The target is the small subunit of bacterial 3-isopropylmalate dehydratase.

Target sequence: MNAKGKVIKYGNNVDTDVIIPARYLNTSDPAELASHCMEDLDEKFTQRVQKGDVMVAGKNFGCGSSREHAPISIKASGISCVIAETFARIFYRNAVNIGLPIIECSEAAKDIKDNDQVEIDFDKGLIKNLTTGKTYQGQPFPEFMQEIISADGLIQYIKNSLS

Starting minibinder sequence: SRELIRQAKEGIQSLKDLRRELEGDEDARGDRKMIKRVVKVLEEALNARPGQARKNAILALKVFLYMRAGR

Folding the sequences together gives this model.
């Protein structure tokens, strides 16, 4: 399973409140959530994001409250993967459970620049920066988590396994 | 298979207990919602498909261990 897209880069401590403000948590519509994704950090995000784009960030991505709305809004906006130096543990779990691919890779997160073009092999955890020619090795998911992400989330994984 | 199904039901009950422990914790709202949805689907599978009981019990145990480890 692979992704290829343009990088949208942020810094450290991008918390769930800036990913999807609490004022929008009363909706479960992914399209509505996506239209407000990153609203309190980057008001231009929804205008520049394109399907397949890759979000890159620093330490503690997704810190704050446990909100499935956060990874839903990121995924529904068209982001194919989030690369960060580290993820908050709760966000990591919510992202896997929703089927949003994520990769921890400190070297890539520090070195990749906004607007770079990247390609990602999720099975190997391999990141290629097509703009610079550099390659980085992230932590591949354990096999069970890869199965969940490939099924587009935990609930769908369970349903597929039952048929 | 009787023992395996019993373990699977105990795992599901453990997830229900976990959800109850998280009541009132606004930071865990997403976790509580996911647990509720998982429990619903697994219970329906164990009750509605007795001919697949061993397979579904193994799946329930895998999901239980995954969710427990993520705490």
């Amino acid at each position: 399973m692979n992704a290829k897209g343009k990088v949208i880069k942020y810094g450290n401590n991008v918390d769930t409140d800036v990913i999807i403000p609490a004022r929008y948590l009363n909706t479960s519509d992914p399209a509505e959530l996506a239209s407000h994704c990153m609203e309190d950090l980057d008001e231009k995000f929804t205008q520049r994001v394109q399907k397949g784009d890759v979000m890159v960030a620093g330490k503690n991505f997704g810190c704050g409250s446990s909100r499935e709305h956060a990874p839903i809004s990121i995924k529904a906006s068209g982001i194919s993967c989030v690369i960060a130096e580290t993820f908050a543990r709760i966000f990591y779990r919510n992202a896997v459970n929703i089927g949003l691919p994520i990769i921890e890779c400190s070297e890539a997160a520090k070195d990749i620049k906004d607007n770079d073009q990247v390609e990602i092999d999720f099975d190997k955890g391999l990141i290629k920066n097509l703009t610079t020619g550099k390659t980085y090795q992230g932590q591949p998911f354990p096999e069970f988590m890869q199965e969940i992400i490939s099924a587009d989330g935990l609930i769908q994984y369970i349903k597929n396994s039952l048929s | 298979s009787r023992e395996l199904i019993r373990q699977a039901k105990e795992g599901i009950q453990s997830l229900k207990d976990l959800r109850r422990e998280l009541e009132g914790d606004e930071d865990a709202r997403g976790d509580r919602k996911m647990i509720k949805r998982v429990v619903k689907v697994l219970e329906e599978a164990l009750n509605a498909r007795p001919g697949q009981a061993r397979k579904n019990a193994i799946l329930a145990l895998k999901v239980f261990l995954y969710m427990r480890a993520g705490r």

All structures and effects described here come from computation, and none has been measured by experiment.

## Variant 1: R37D, Y66M

Binder R37, on helix 2, forms a salt bridge with target E68 and rests against I155. Binder Y66, on helix 3, hydrogen-bonds to target N97 and sits among F144, M145, I148 and L154.

The variant is predicted to bind far worse than the starting design, which remains the current lead. No reliable pose emerges. A carboxylate facing target E68 and the loss of the aromatic ring are both plausible causes.

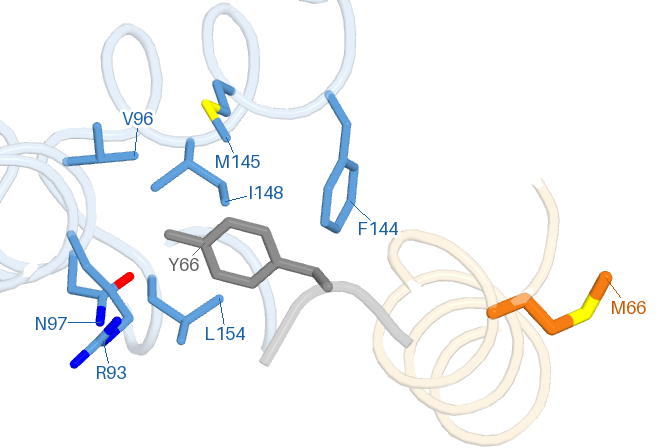
Y66M laid onto the earlier pose, with the old side chain gray, the new one orange and target residues, including N97, F144 and L154, blue. Each close-up shows one of several predicted models, with close polar atoms joined by dashes; the text counts only contacts that most of the models share.

## Variant 2: A45M, K55N, Y66F, A69V

Binder A45 touches target L162, binder K55 hydrogen-bonds to the backbone of target S161, and binder Y66 bonds to target N97. Binder A69 has no steady partner.

With these substitutions, predicted binding gets much worse, and the lead stands. The binder cannot be placed confidently. Phenylalanine lacks the hydrogen-bonding hydroxyl and methionine may crowd target L162, but neither effect is isolated.

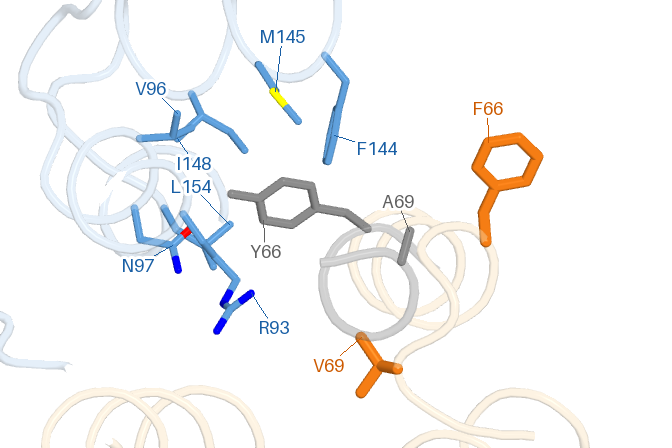
Y66F and A69V laid onto the earlier pose, near target R93, N97 and F144.

## Variant 3: A28V, R37H, K62H

Binder A28 makes no steady contact, binder R37 meets target E68 and I155, and binder K62, on helix 3, lies against target F144.

In the model, this variant appears to bind far less tightly and is dropped. There is no trustworthy pose to inspect. Histidine is shorter and mostly neutral, so it may be a poor replacement for either long, positive side chain.

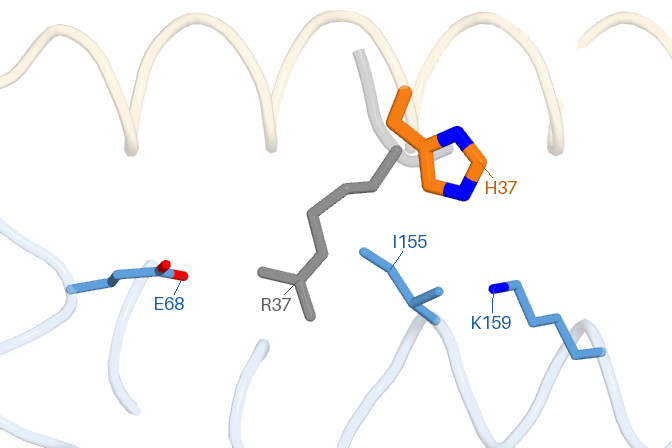
R37H with target E68, I155 and K159.

## Variant 4: D27S, K62Y, Y66W, R71N

Binder D27 grazes target S66. Binder K62 and Y66 share target F144, and the backbone of binder R71 hydrogen-bonds to target R89.

For this set, the model expects binding to fall sharply, so the lead is unchanged. Without a dependable pose, contacts cannot identify the cause. Two enlarged aromatic side chains a helical turn apart might compete for room.

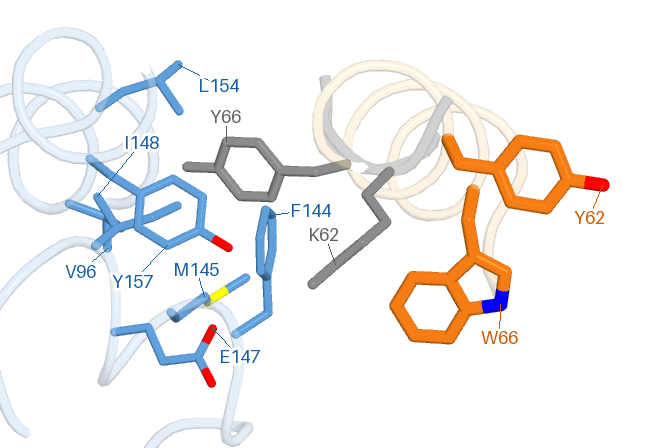
Y66W and K62Y laid onto the earlier pose, near target F144, E147 and Y157.

## Variant 5: D27N, D31W, G70Y

On binder helix 2, D27 brushes target S66 and D31 forms a salt bridge with target R93. G70, in the binder's tail, bonds to that same arginine through its backbone.

The variant is predicted to bind worse and is set aside. Binder N27 skims target G64 to S66 and I90, while binder W31 leans on target R93 with no charge to pair. Binder Y70 reaches target Y92 and M145, and binder Y66 loses its contact with that methionine. The added packing probably fails to repay the lost polar interactions.

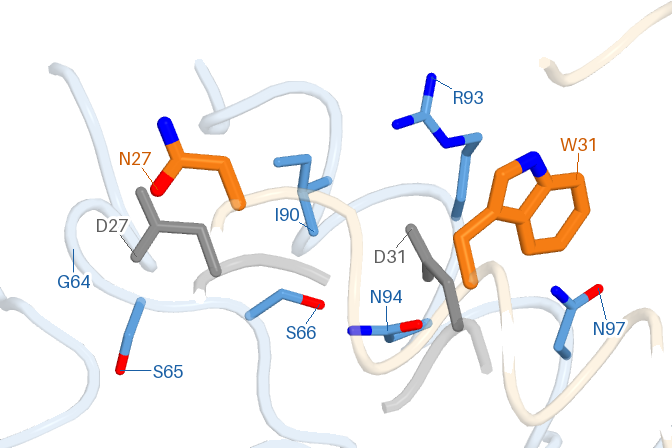
D31W and D27N with target S66, I90, R93 and N97.

## Variant 6: M34F, V41W, R49E, G70D

Binder M34 nestles against target N97, L154 and I155, and binder V41 lightly touches target I158, K159 and L162. Binder R49 hydrogen-bonds to the backbone of target L162, and the backbone of binder G70 to target R93.

Here, computed binding gets much worse, and nothing is carried forward. The model finds no convincing pose. Bulky rings at binder positions 34 and 41 could keep helix 2 from seating, though the substitutions cannot be judged separately.

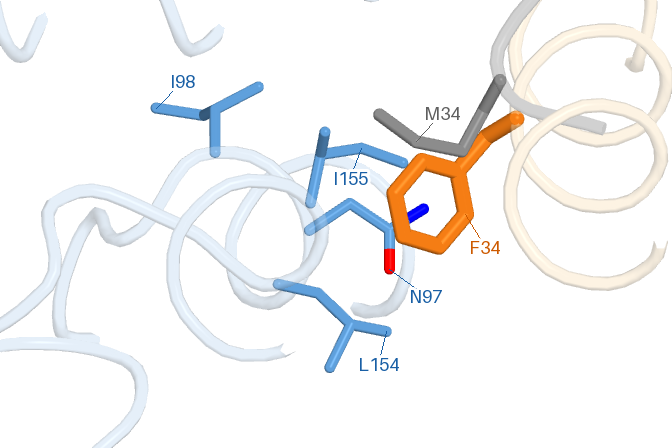
M34F with target N97, I98, L154 and I155.

## Variant 7: D17K, L65K, G70D

Binder D17, on helix 1, and L65, on helix 3, have no steady target contact. Binder G70 makes its backbone hydrogen bond to target R93.

With these substitutions, the modelled binder appears to bind more tightly and becomes the current lead. Neither lysine engages the target steadily, and binder D70 only grazes target R89, so the contacts do not explain the gain. An acidic tail may suit the nearby target arginines, or the lysines may act indirectly. G70D alone now looks an unlikely cause of variant 6's result.

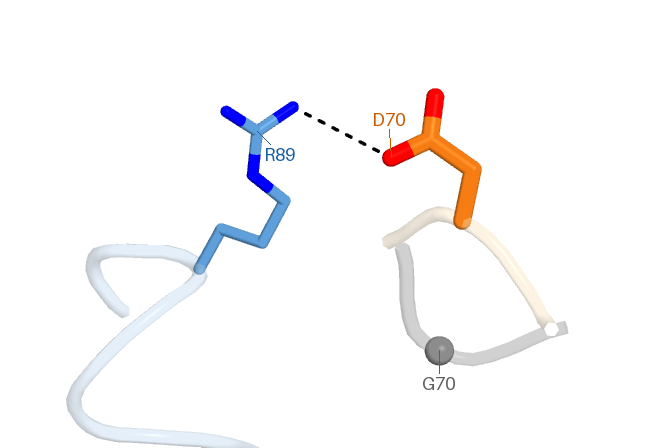
G70D beside target R89, with the old binder laid onto the new pose.

## Variant 8: R29Q, D70R

Binder R29 sits near the like charge of target R67, and binder D70 just reaches target R89.

For this pair, the model expects binding to hold, and the lead is retained. Binder Q29 brushes target S66, while binder R70 brings a positive charge close to target R89. Relieving one repulsion and creating another may cancel out, or neither may matter much.

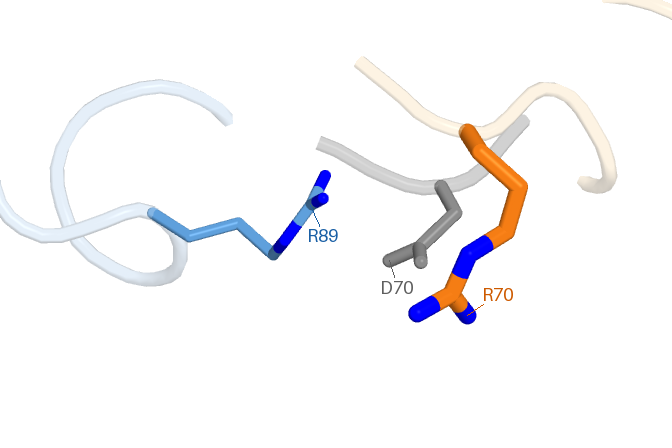
D70R beside target R89.

## Variant 9: A28S, N56F

Binder A28, early in helix 2, makes marginal contact with target S66. Binder N56, on helix 3, rests on target L162.

The variant is predicted to bind better and takes over as the current lead. Binder S28 has no steady partner, and F56 keeps the contact with target L162, where a nonpolar ring may fit better than an amide. Elsewhere, binder D31 gains a hydrogen bond to target N97 and binder Y66 meets target R93, while binder L59 and V63 lose target Y157 and I158, respectively. The benefit could therefore come from a shift in seating caused by either substitution.

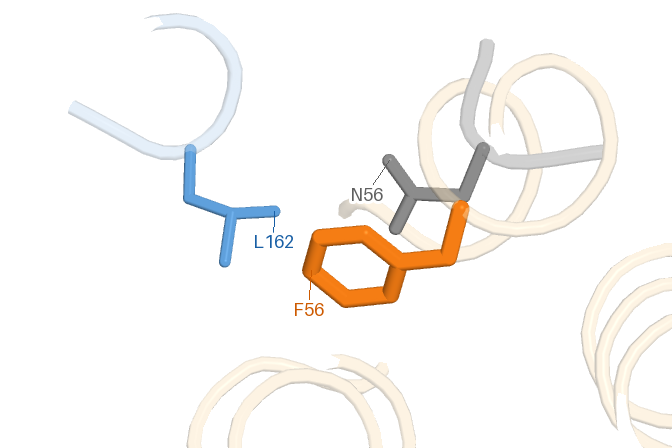
N56F beside target L162.

## Variant 10: L18Y, R37K, R49D, F56V

Binder L18 has no steady contact, and binder R37 pairs with target E68 while touching I155. Binder R49 and F56 both engage target L162, by a hydrogen bond to its backbone and by packing, respectively.

When it comes to this combination, predicted binding gets better, and all four substitutions enter the current lead. Binder K37 keeps target I155 but not the salt bridge. Binder Y18 and D49 make no steady contact, and V56 only skims target L162. Meanwhile, binder Q52 settles against that leucine and binder L59 regains target Y157. The substituted residues mostly lose contacts, so the gain may be indirect, and the lost interactions seem dispensable here.

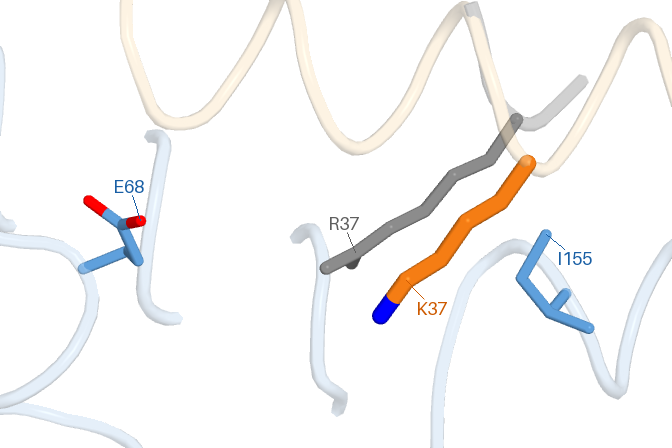
R37K with target E68 and I155.

## Variant 11: D27S, G30R, K33T, V63M

Binder D27 now makes a backbone hydrogen bond to target S66 and touches I90. Binder G30 lies just within reach of target E68, N94 and N97. Binder K33 forms a salt bridge with target E68, and binder V63 contacts target L154.

The modelled variant appears to bind far less tightly and is discarded. Binder S27 and T33 disengage, R30 bonds to the backbone of target S66, and binder M63 spreads across target F144, L154, Y157 and I158. Binder D31 loses its bond to target N97, and binder V38 leaves target L154. A large side chain at position 30 or 63 may pry helix 2 away, with the lost salt bridge possibly adding to the cost.

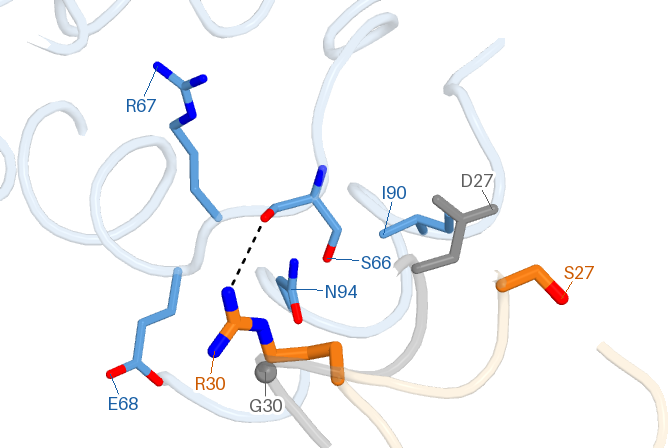
G30R and D27S with target S66, E68, I90 and N94.

## Variant 12: Q52L, Y66W, D70G

Binder Q52 rests on target L162. Binder Y66 hydrogen-bonds to target N97 amid R93, V96, F144, M145, I148 and L154. Binder D70 has a salt bridge to target R93 and a backbone bond to R89.

The model expects binding to stay about level, so the lead stands. Binder W66 keeps the hydrogen bonds and most of the packing, which suggests that tryptophan alone does not account for variant 4. Binder L52 only grazes target L162, and binder G70 keeps the backbone bond. A new salt bridge from binder K37 to target E68 may offset the one lost at the tail.

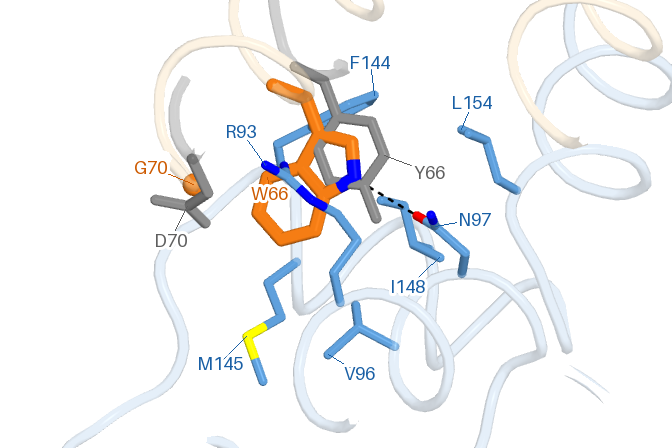
Y66W and D70G with target R93, N97, F144 and M145.

## Variant 13: E26D, D27E, Y66H

Binder E26 skims target S66, binder D27 engages target S66 and I90, and binder Y66 fills the patch between target N97 and F144.

This variant is predicted to bind worse and is not kept. Binder H66 still bonds to target N97 but loses R93, V96 and L154, suggesting that its smaller ring underfills the site. Binder D26 changes little, but E27 loses the backbone bond to target S66. Binder D31 and K33 also lose target N97 and E68, respectively, so the cost may be shared.

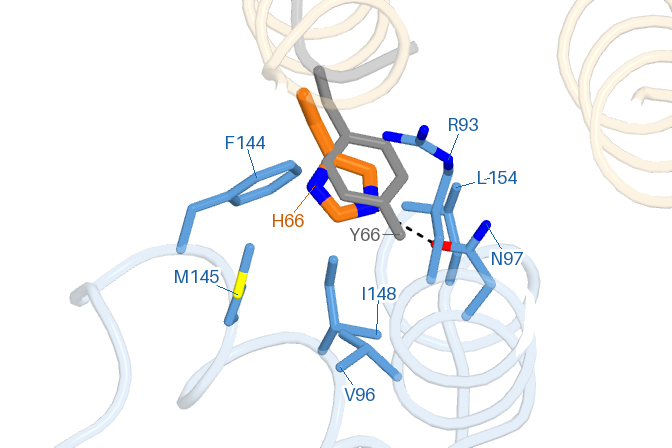
Y66H with target R93, V96, N97, F144 and L154.

## Variant 14: E26H, M34V, Y66N

Binder E26 sits lightly against target S66. Binder M34 and Y66 both contact target N97 and L154, from separate helices.

With these substitutions, computed binding gets much worse, leaving the lead in place. No credible pose is found. Shortening both central side chains probably removes too much nonpolar packing.

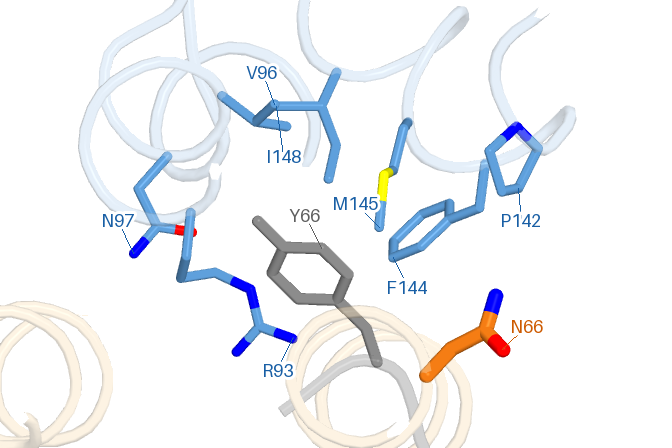
Y66N laid onto the earlier pose, near target N97, F144, M145 and I148.

## Variant 15: D27S, D31N, K55L, V63I

Binder D27 contacts target S66 and I90, while binder D31 links target R93 and N97. Binder K55 brushes target S161 to S163, and binder V63 touches target L154.

In the model, the variant appears to bind about as tightly, and the lead is retained. Binder S27 preserves its predecessor's contacts, and L55 remains peripheral. Binder N31 keeps the bond to target N97 without the salt bridge, and binder I63 adds target I158. Binder K37 replaces K33 as the partner of target E68, and binder D70 pairs with target R89. These gains may balance the losses.

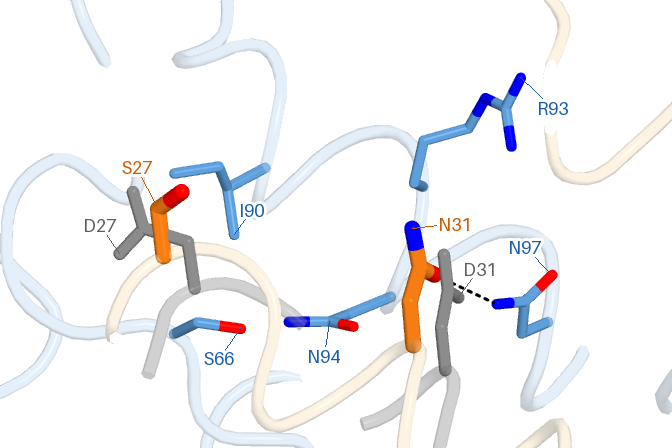
D31N and D27S with target S66, I90, R93 and N97.

## Variant 16: K55M, M67S

Binder K55 makes only glancing contact with target S161 to S163. At the other end of helix 3, the backbone of binder M67 hydrogen-bonds to target R93.

For this pair, the model expects binding to hold, and neither substitution is adopted. Binder M55 packs against target S161 and L162, while binder S67 scarcely reaches target R93. Binder A69 picks up a backbone bond to that arginine, and binder R71 pairs with target E104. However, binder D31 loses its salt bridge and binder V63 leaves target L154, so the changes plausibly even out.

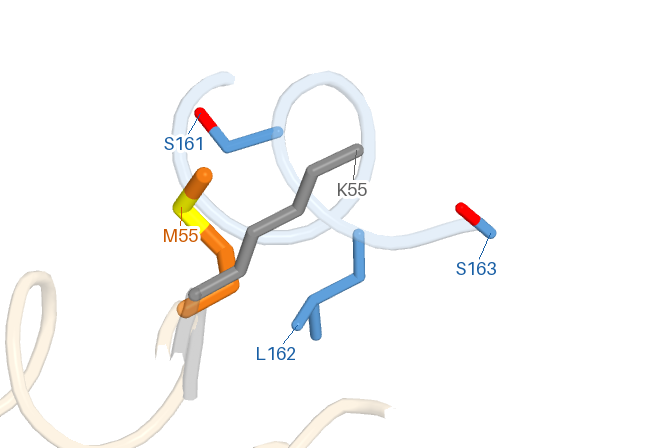
K55M with target S161, L162 and S163.

## The resulting design and the target's preferences

The best design is variant 10, predicted to bind far better than the start and with a confidently modelled interface. It carries D17K, L18Y, A28S, R37K, R49D, N56V, L65K and G70D.

Final sequence: SRELIRQAKEGIQSLKKYRRELEGDEDSRGDRKMIKKVVKVLEEALNADPGQARKVAILALKVFKYMRADR

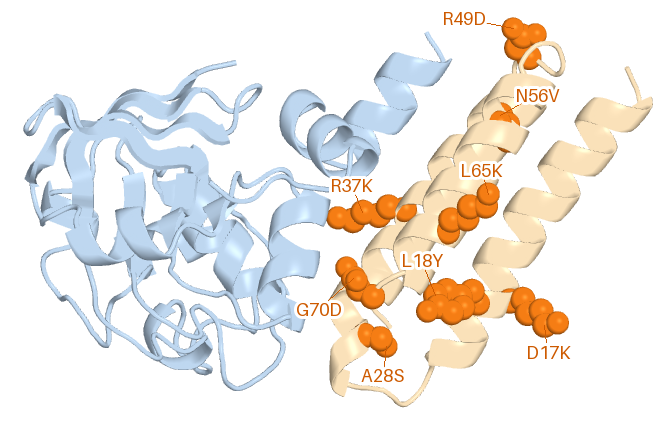
The final complex, with the target pale blue, the binder pale orange and side chains that differ from the start as orange spheres.

The predictions favor a large aromatic that can hydrogen-bond at binder position 66, reaching target N97 while covering V96, F144, M145 and I148. Tyrosine serves and tryptophan can, whereas every variant with methionine, phenylalanine, histidine or asparagine there fares worse. Nonpolar binder M34, V38, L59 and V63 cover the target helix from L154 to L162, and isoleucine is tolerated at binder position 63.

Around this core, the favored designs keep aspartate or asparagine at binder position 31 for target N97, and a long positive side chain at 33 or 37 for target E68. They also keep binder K62, which in the final model meets target F144, E147 and Y157, and a tail whose backbone bonds to target R89 and R93.

The predictions argue against much added bulk at binder positions 30, 31, 34 and 41, aspartate or histidine at 37, rings at 62, and shrinking 34 and 66 together. Because every variant combines substitutions, these preferences for individual positions remain inferences.